Researcher: The target is the Cyclic-phosphate processing Receiver domain-containing protein from Desulfurobacterium: MKLFLDDIHFPPKGFKLIRTVNQLKDFVKKYEDKIEILDLDYDMGMNSVDGGNGIDFLKWLEEAVFTGKLKLNKNLRIVCHSSNTEKRMEMEEIAAGIIAFLRSQK

The starting nanobody, numbered sequentially along its chain, is: QVQLVESGGGLVQAGDSLRLSCAASGRFFSNYSMGWFRQALGKEREFVAVISSSAGSTYYTDSVKGRFTISRDNAKNTVYLQMNSLKPEDTAVYYCARTYGTLNFLYTSERFYRYWGQGTQVTVSS

Backbone model:
Amino acid sequence: MKLFLDDIHFPPKGFKLIRTVNQLKDFVKKYEDKIEILDLDYDMGMNSVDGGNGIDFLKWLEEAVFTGKLKLNKNLRIVCHSSNTEKRMEMEEIAAGIIAFLRSQK
Amino acid sequence: QVQLVESGGGLVQAGDSLRLSCAASGRFFSNYSMGWFRQALGKEREFVAVISSSAGSTYYTDSVKGRFTISRDNAKNTVYLQMNSLKPEDTAVYYCARTYGTLNFLYTSERFYRYWGQGTQVTVSS
């Protein structure tokens, strides 16, 4: 399953569109290790009232994975799309840590 | 990539003090917890101390409480271990480590640490 978080843009072919961070959290909790790709925007605009921006999702995902509340696919890919270079780089740093942790566990 | 470089180890006498430093490369240093571990000859590596990413919360293994102090300087990307009242049983290679995640938890297990230094030898003679 491939998920695309964005408040205004449409996803590439084969992705499910998710319009808010809280909705994305719900999908991730439901499908867990069946998720193959998370493609994340930073700026959720007015939709940020429902769970914040893309970085808030990654901080939630980090906690859920590190505390053992979620079991994600060790081959999960996290891609960050945003014109805000500083926020994109911060999101990529957090994502890289999550992926490295998943792959370091059995 | 993050590189960690320890310094300040050496040969000292029981009762002496040493200060270890760990310089970190890369960005986002202030977002991560930092830990010190040690490994004595013929033993498994053990947790010594950890400092959180924010607020400076700390936790220590029992054998060093009251003698060792972990601190950090985020402006210098550096973590410190002040070791006072050193004992021969403190003899070990000391490793600096950084966590995988930005969580403000005081991790004591090696499995939560992504990056490791090469280590610095501390030898305490009686």
């Amino acid at each position: 399953m491939k998920l695309f978080l964005d408040d205004i843009h449409f996803p590439p072919k084969g992705f499910k569109l998710i319009r808010t961070v809280n909705q994305l959290k719900d999908f991730v909790k439901k499908y867990e290790d069946k998720i193959e790709i998370l493609d994340l925007d930073y700026d959720m605009g007015m939709n940020s009232v429902d769970g914040g921006n893309g970085i808030d999702f990654l901080k939630w995902l980090e906690e859920a994975v590190f505390t053992g509340k979620l079991k994600l696919n060790k081959n999960l890919r996290i891609v960050c799309h945003s014109s805000n270079t500083e926020k994109r780089m911060e999101m990529e740093e957090i994502a890289a840590g999550i992926i490295a942790f998943l792959r370091s566990q059995k | 990539q993050v590189q960690l470089v320890e310094s300040g180890g050496g040969l000292v006498q029981a009762g002496d003090s040493l200060r270890l430093s760990c310089a970190a490369s890369g960005r986002f240093f202030s977002n991560y917890s930092m830990g010190w571990f040690r490994q004595a000859l013929g033993k498994e590596r053990e947790f010594v101390a950890v400092i959180s990413s924010s607020a400076g919360s700390t936790y220590y293994t029992d054998s060093v409480k009251g003698r060792f102090t972990i601190s950090r300087d985020n402006a210098k990307n550096t973590v410190y271990l002040q070791m006072n009242s050193l004992k021969p049983e403190d003899t070990a290679v000391y490793y600096c480590a950084r966590t995988y995640g930005t969580l403000n938890f005081l991790y004591t297990s090696e499995r939560f640490y992504r990056y490791w230094g090469q280590g610095t030898q501390v030898t305490v003679s009686s």

Modeller: All structures and outcomes here are computed predictions, untested by experiment.

Researcher: Might the nanobody's S33A/G101S/F112Y variant be expected to bind the target more poorly?

Modeller: No; it should bind better, and it becomes the parent sequence. In CDR3, S101 rests against target E62 and F66, which glycine only grazed, while Y112 keeps the contact with target F101. In CDR1, residue 33 has no stable contact either way. Elsewhere, packing grows and two hydrogen bonds disappear. A closer fit may explain the gain, but no single edit can be credited.

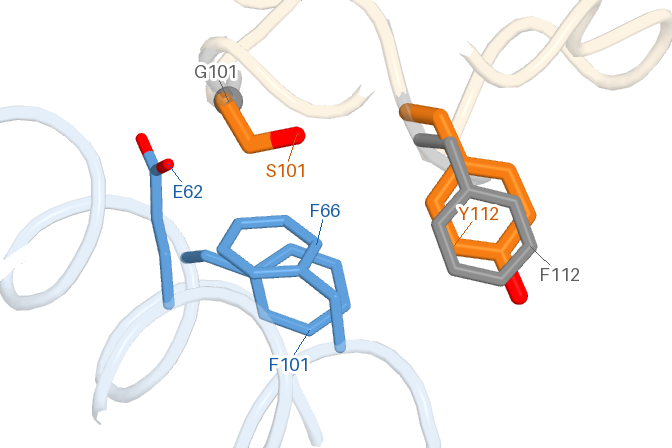
F112Y and G101S with target E62, F66 and F101; old side chains are gray, new ones orange and target residues blue. The close-ups each come from a single predicted structure, whose polar contacts are dashed; a bond that most other predictions lack is treated as absent in the text.

Researcher: Is predicted binding diminished in the R27N/Y32L/Y112F variant?

Modeller: Yes, greatly, and no reliable pose emerges. In the parent sequence, R27 forms a salt bridge with target E86 and lies against M89, while binder Y32 and Y112 meet target E93 and F101, respectively. The starting design tolerates F112, so suspicion falls on the two CDR1 edits.

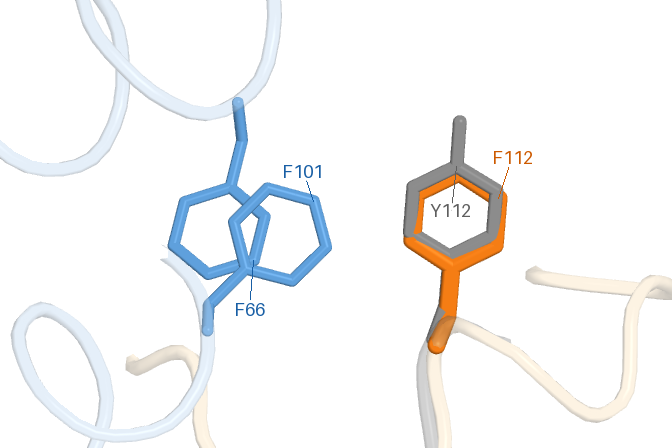
Y112F overlaid on the parent's pose, with target F66 and F101.

Researcher: What is the net effect when the parent sequence is altered to give R27H/Y107I/Y112L?

Modeller: A net loss in predicted binding. H27 gives up the salt bridge to target E86 and only skims M89. Binder I107 loses tyrosine's faint contact with target F66, though L112 still reaches target F101. The missing charge pair is one plausible cause.

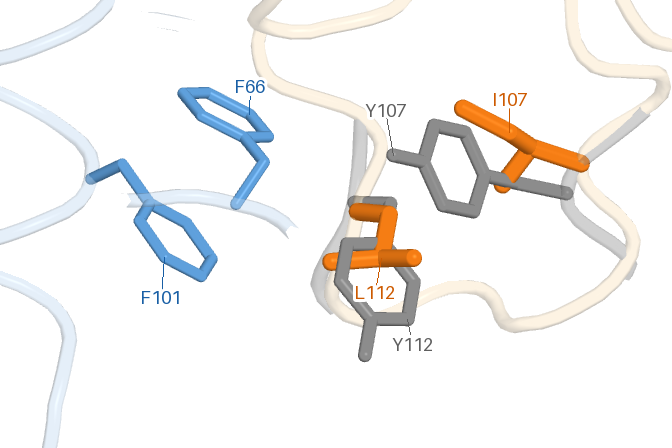
Y112L and Y107I with target F66 and F101.

Researcher: In the computational model, does Y107R tighten or loosen the complex?

Modeller: It tightens it, and the edit is carried forward. Where tyrosine only brushed target F66, arginine hydrogen-bonds to that residue's backbone. Its long, flexible side chain suits reaching a carbonyl oxygen, which apparently outweighs the loss of binder R111's hydrogen bond to target Q105.

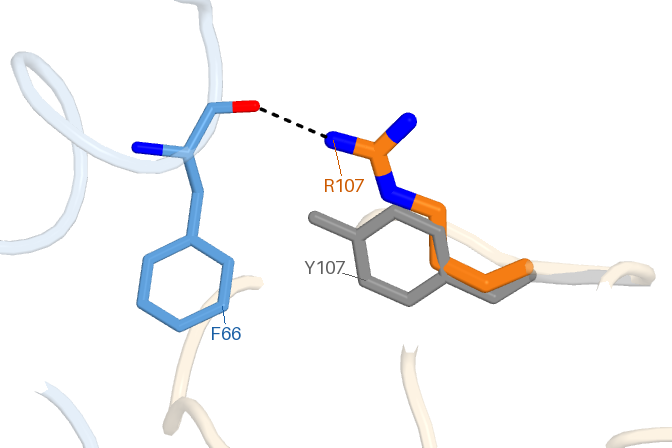
Y107R with target F66.

Researcher: Might L103F be expected to bind more poorly?

Modeller: Yes, poorer binding is expected. In CDR3, leucine nestles against target E62, E63 and F66. Phenylalanine instead meets target E63 and T67, and binder S101 trades packing against target E62 for a hydrogen bond. The larger, flat ring seems a poor fit for leucine's place.

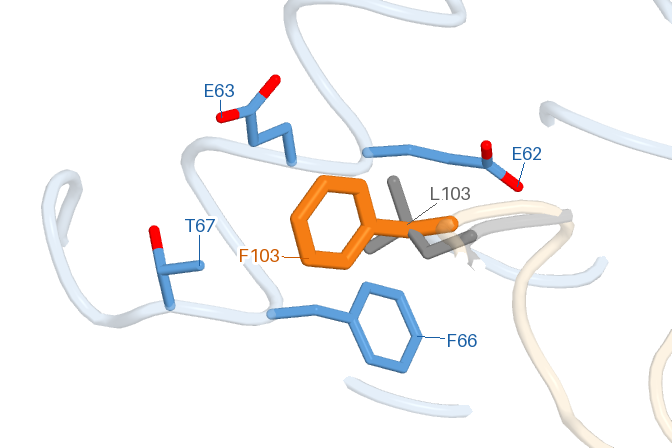
L103F with target E62, E63, F66 and T67.

Researcher: Is modelled binding diminished with F28Y/Y100D/S101R?

Modeller: Yes, severely, and the nanobody cannot be placed with confidence. In the parent sequence, F28 covers target M89, E90 and E93, and Y100 covers target F66, A100 and F101. Aspartate would bring charge to that nonpolar patch, and arginine may crowd serine's spot, but these remain inferences.

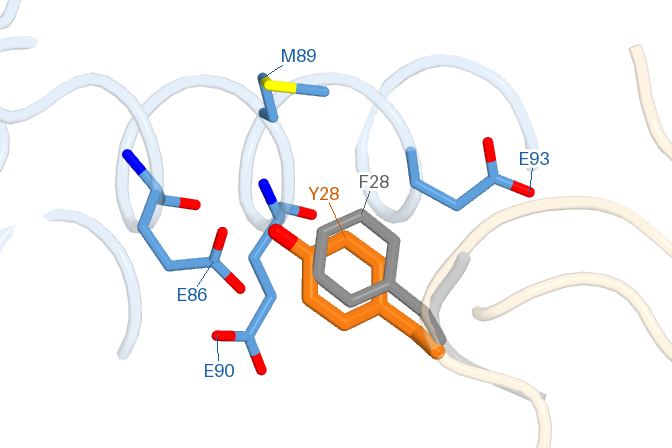
F28Y overlaid on the parent's pose, with target E86, M89, E90 and E93.

Researcher: What is the net effect of S101G/Y112F/R114Y?

Modeller: A large predicted loss. Glycine again only grazes target E62 and F66, and F112 keeps target F101 but loses F66. Binder R114 lay along target A96, G97 and A100, of which tyrosine retains just A100. Binder R107's hydrogen bond also goes, so weakened contact around target F66 may be a common thread.

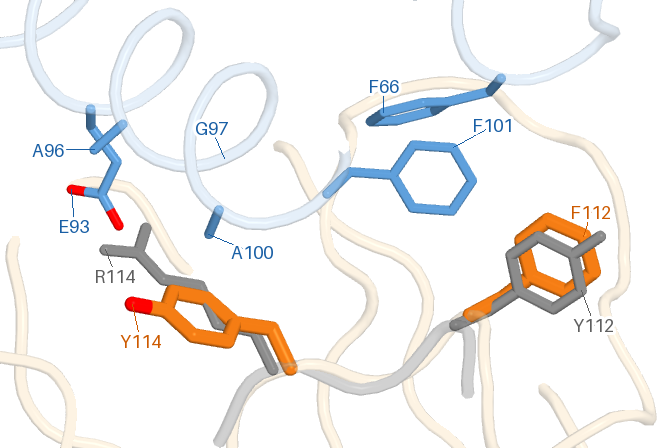
R114Y and Y112F with target F66, A96, G97, A100 and F101.

Researcher: Does N31R/R107F/R114Q tighten or loosen the modelled complex?

Modeller: It loosens it considerably. In CDR1, R31 turns a hydrogen bond with target E90 into a salt bridge. However, F107 replaces the bond to target F66's backbone with packing, and Q114 retains only a glancing contact with target A100. A new charge pair does not guarantee a better interface.

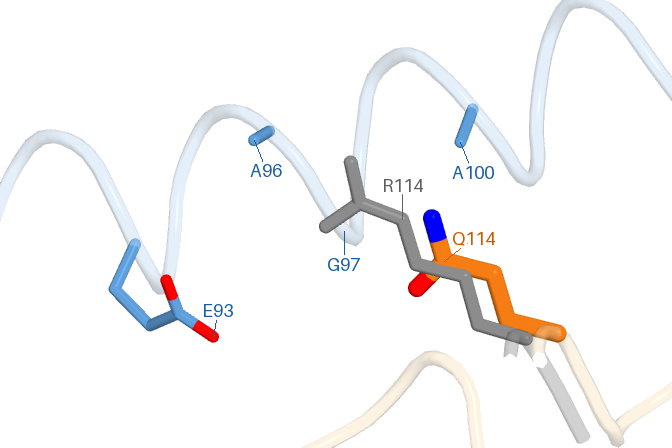
R114Q with target E93, A96, G97 and A100.

Researcher: Might Y32S/S101R/R111V be expected to bind more poorly?

Modeller: Yes, far poorer binding is expected, with no dependable pose. Serine removes the ring that lay against target E93, and arginine adds bulk beside target E62 and F66. Binder R111 hardly reached target F101, making the other two edits likelier causes.

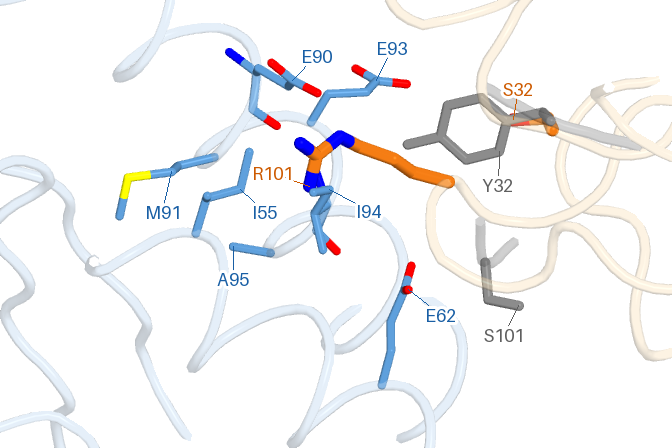
S101R and Y32S overlaid on the parent's pose, with target residues including E62, E93 and I94.

Researcher: Is computed binding diminished in the F28I/N31Q/Y100I variant?

Modeller: Yes, sharply. I28 loses target M89, although Q31 adds a hydrogen bond to target K59, and I100 keeps tyrosine's partners and adds target G97. Elsewhere, binder Y115 gains a hydrogen bond to target E93, binder R107 loses its own, and Y112 leaves target F101. These mixed changes do not readily explain so large a drop.

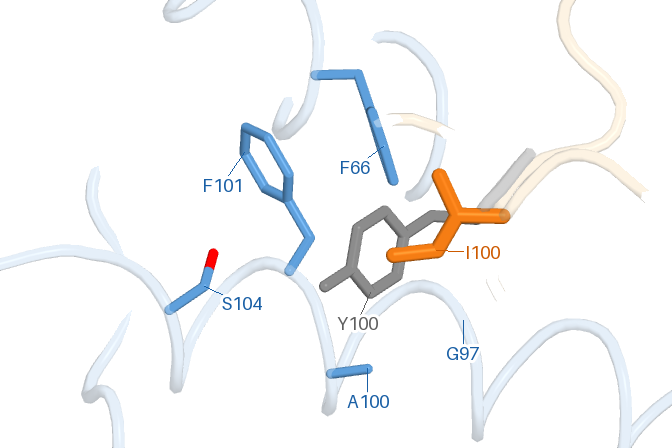
Y100I with target F66, G97, A100, F101 and S104.

Researcher: What is the net effect of R114Q alone?

Modeller: Essentially none is predicted, and the parent sequence stays. Glutamine keeps target A100 while releasing A96 and G97, so those two contacts look dispensable. The loss with N31R/R107F/R114Q therefore probably stems from its other edits or from the combination.

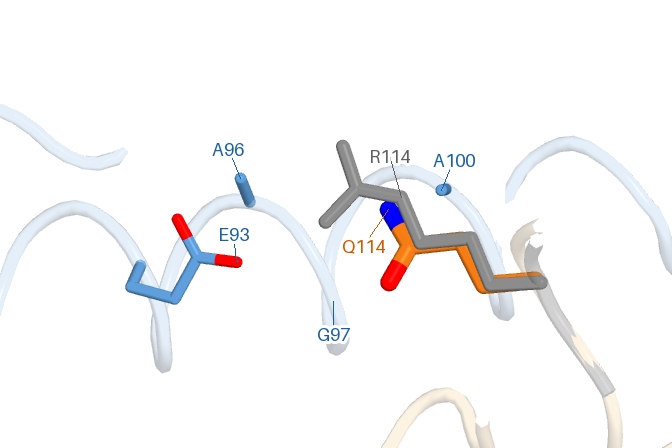
R114Q with target E93, A96, G97 and A100.

Researcher: In the model, does Y32T/S101A/R107L tighten or loosen the complex?

Modeller: It loosens it greatly, leaving the pose uncertain. The edits remove the ring against target E93, the hydroxyl near target E62, and the hydrogen-bond donor to target F66's backbone. Their individual costs cannot be separated.

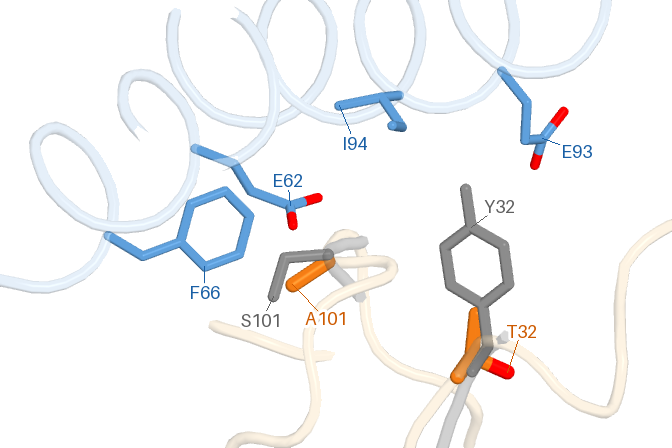
S101A and Y32T with target E62, F66, E93 and I94.

Researcher: Might R27H/S101V/T102L be expected to bind more poorly?

Modeller: Yes, much poorer binding is expected, and no trustworthy arrangement appears. Binder T102 holds target E62 through backbone and side-chain hydrogen bonds, and leucine cannot supply the latter. Histidine would probably forfeit the salt bridge to target E86, while branched valine may crowd serine's place.

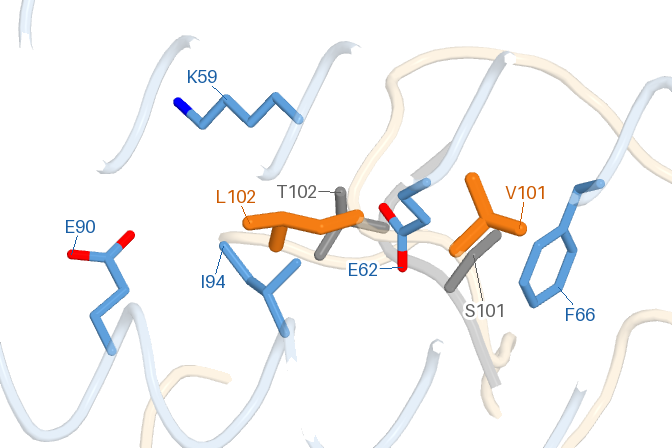
T102L and S101V with target K59, E62, F66, E90 and I94.

Researcher: Is predicted binding diminished with R27I/L103I/Y115H?

Modeller: Yes, it is expected to weaken. I27 loses the salt bridge to target E86 and most contact with M89. Binder I103 keeps leucine's partners, and H115 gives up only a faint touch on target E93. The contacts point toward position 27, without isolating it.

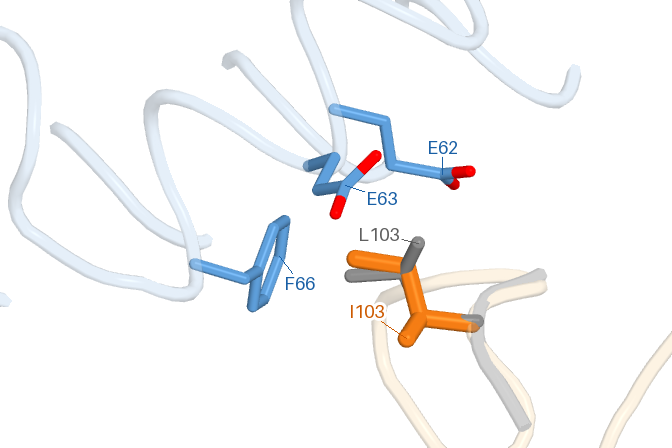
L103I with target E62, E63 and F66.

Researcher: What is the net effect of T99E/F105T/R114Q?

Modeller: A net gain in predicted binding, and this becomes the parent sequence. Binder residue 99 has no stable target contact before or after, T105 loses phenylalanine's packing against target T67, and Q114 keeps only target A100. Binder R111 regains its hydrogen bond to target Q105, but the contacts otherwise leave the gain unexplained. Since R114Q alone is about neutral, the other edits probably contribute, perhaps by shaping CDR3.

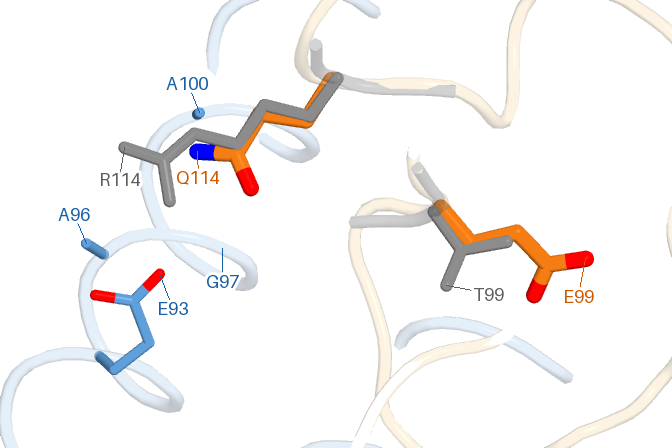
R114Q and T99E with target E93, A96, G97 and A100.

Researcher: Does Y100F/R107T/Y112P tighten or loosen the computed complex?

Modeller: It loosens it substantially. F100 keeps all of tyrosine's partners, but T107 loses the bond to target F66's backbone and P112 leaves target F101. Those losses are the likelier causes, and proline may also distort the loop.

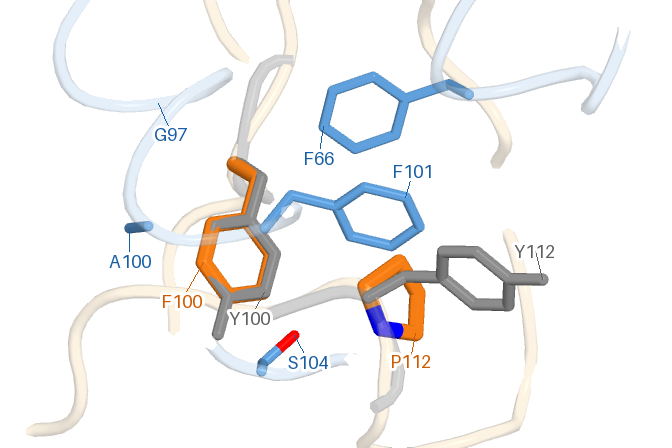
Y100F and Y112P with target F66, G97, A100, F101 and S104.

Researcher: Which design comes out best overall?

Modeller: The one carrying S33A/T99E/G101S/F105T/Y107R/F112Y/R114Q. It is predicted to bind far better than the start, with a confidently modelled interface: QVQLVESGGGLVQAGDSLRLSCAASGRFFSNYAMGWFRQALGKEREFVAVISSSAGSTYYTDSVKGRFTISRDNAKNTVYLQMNSLKPEDTAVYYCAREYSTLNTLRTSERYYQYWGQGTQVTVSS

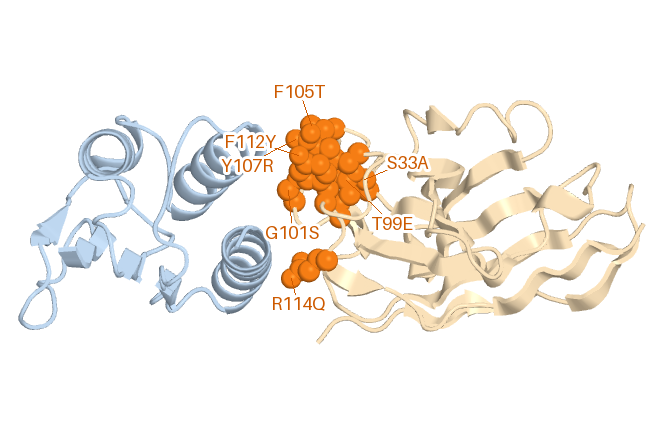
The whole final complex, with the target pale blue, the binder pale orange and side chains that differ from the start as orange spheres.

Researcher: What does this target want from a binder?

Modeller: The predictions favor covering the target's nonpolar helical patch of F66, G97, A100 and F101 with aromatic side chains at binder positions 100 and 112. Around target E62 and F66, they favor the binder's small S101, hydrogen-bonding T102 and aliphatic L103, with R107 reaching the target backbone. Across target M89, E90 and E93, they favor keeping binder R27, F28, N31 and Y32. Binder R98 supplies a salt bridge to target E93, though no variant tests it.

Single edits most clearly support arginine over tyrosine at binder position 107 and leucine over phenylalanine at 103, while 114 accepts arginine or glutamine. More tentatively, because the edits come in groups, the predictions argue against replacing R27, removing the rings at 28, 32, 100 or 112, enlarging S101, or losing T102's hydroxyl.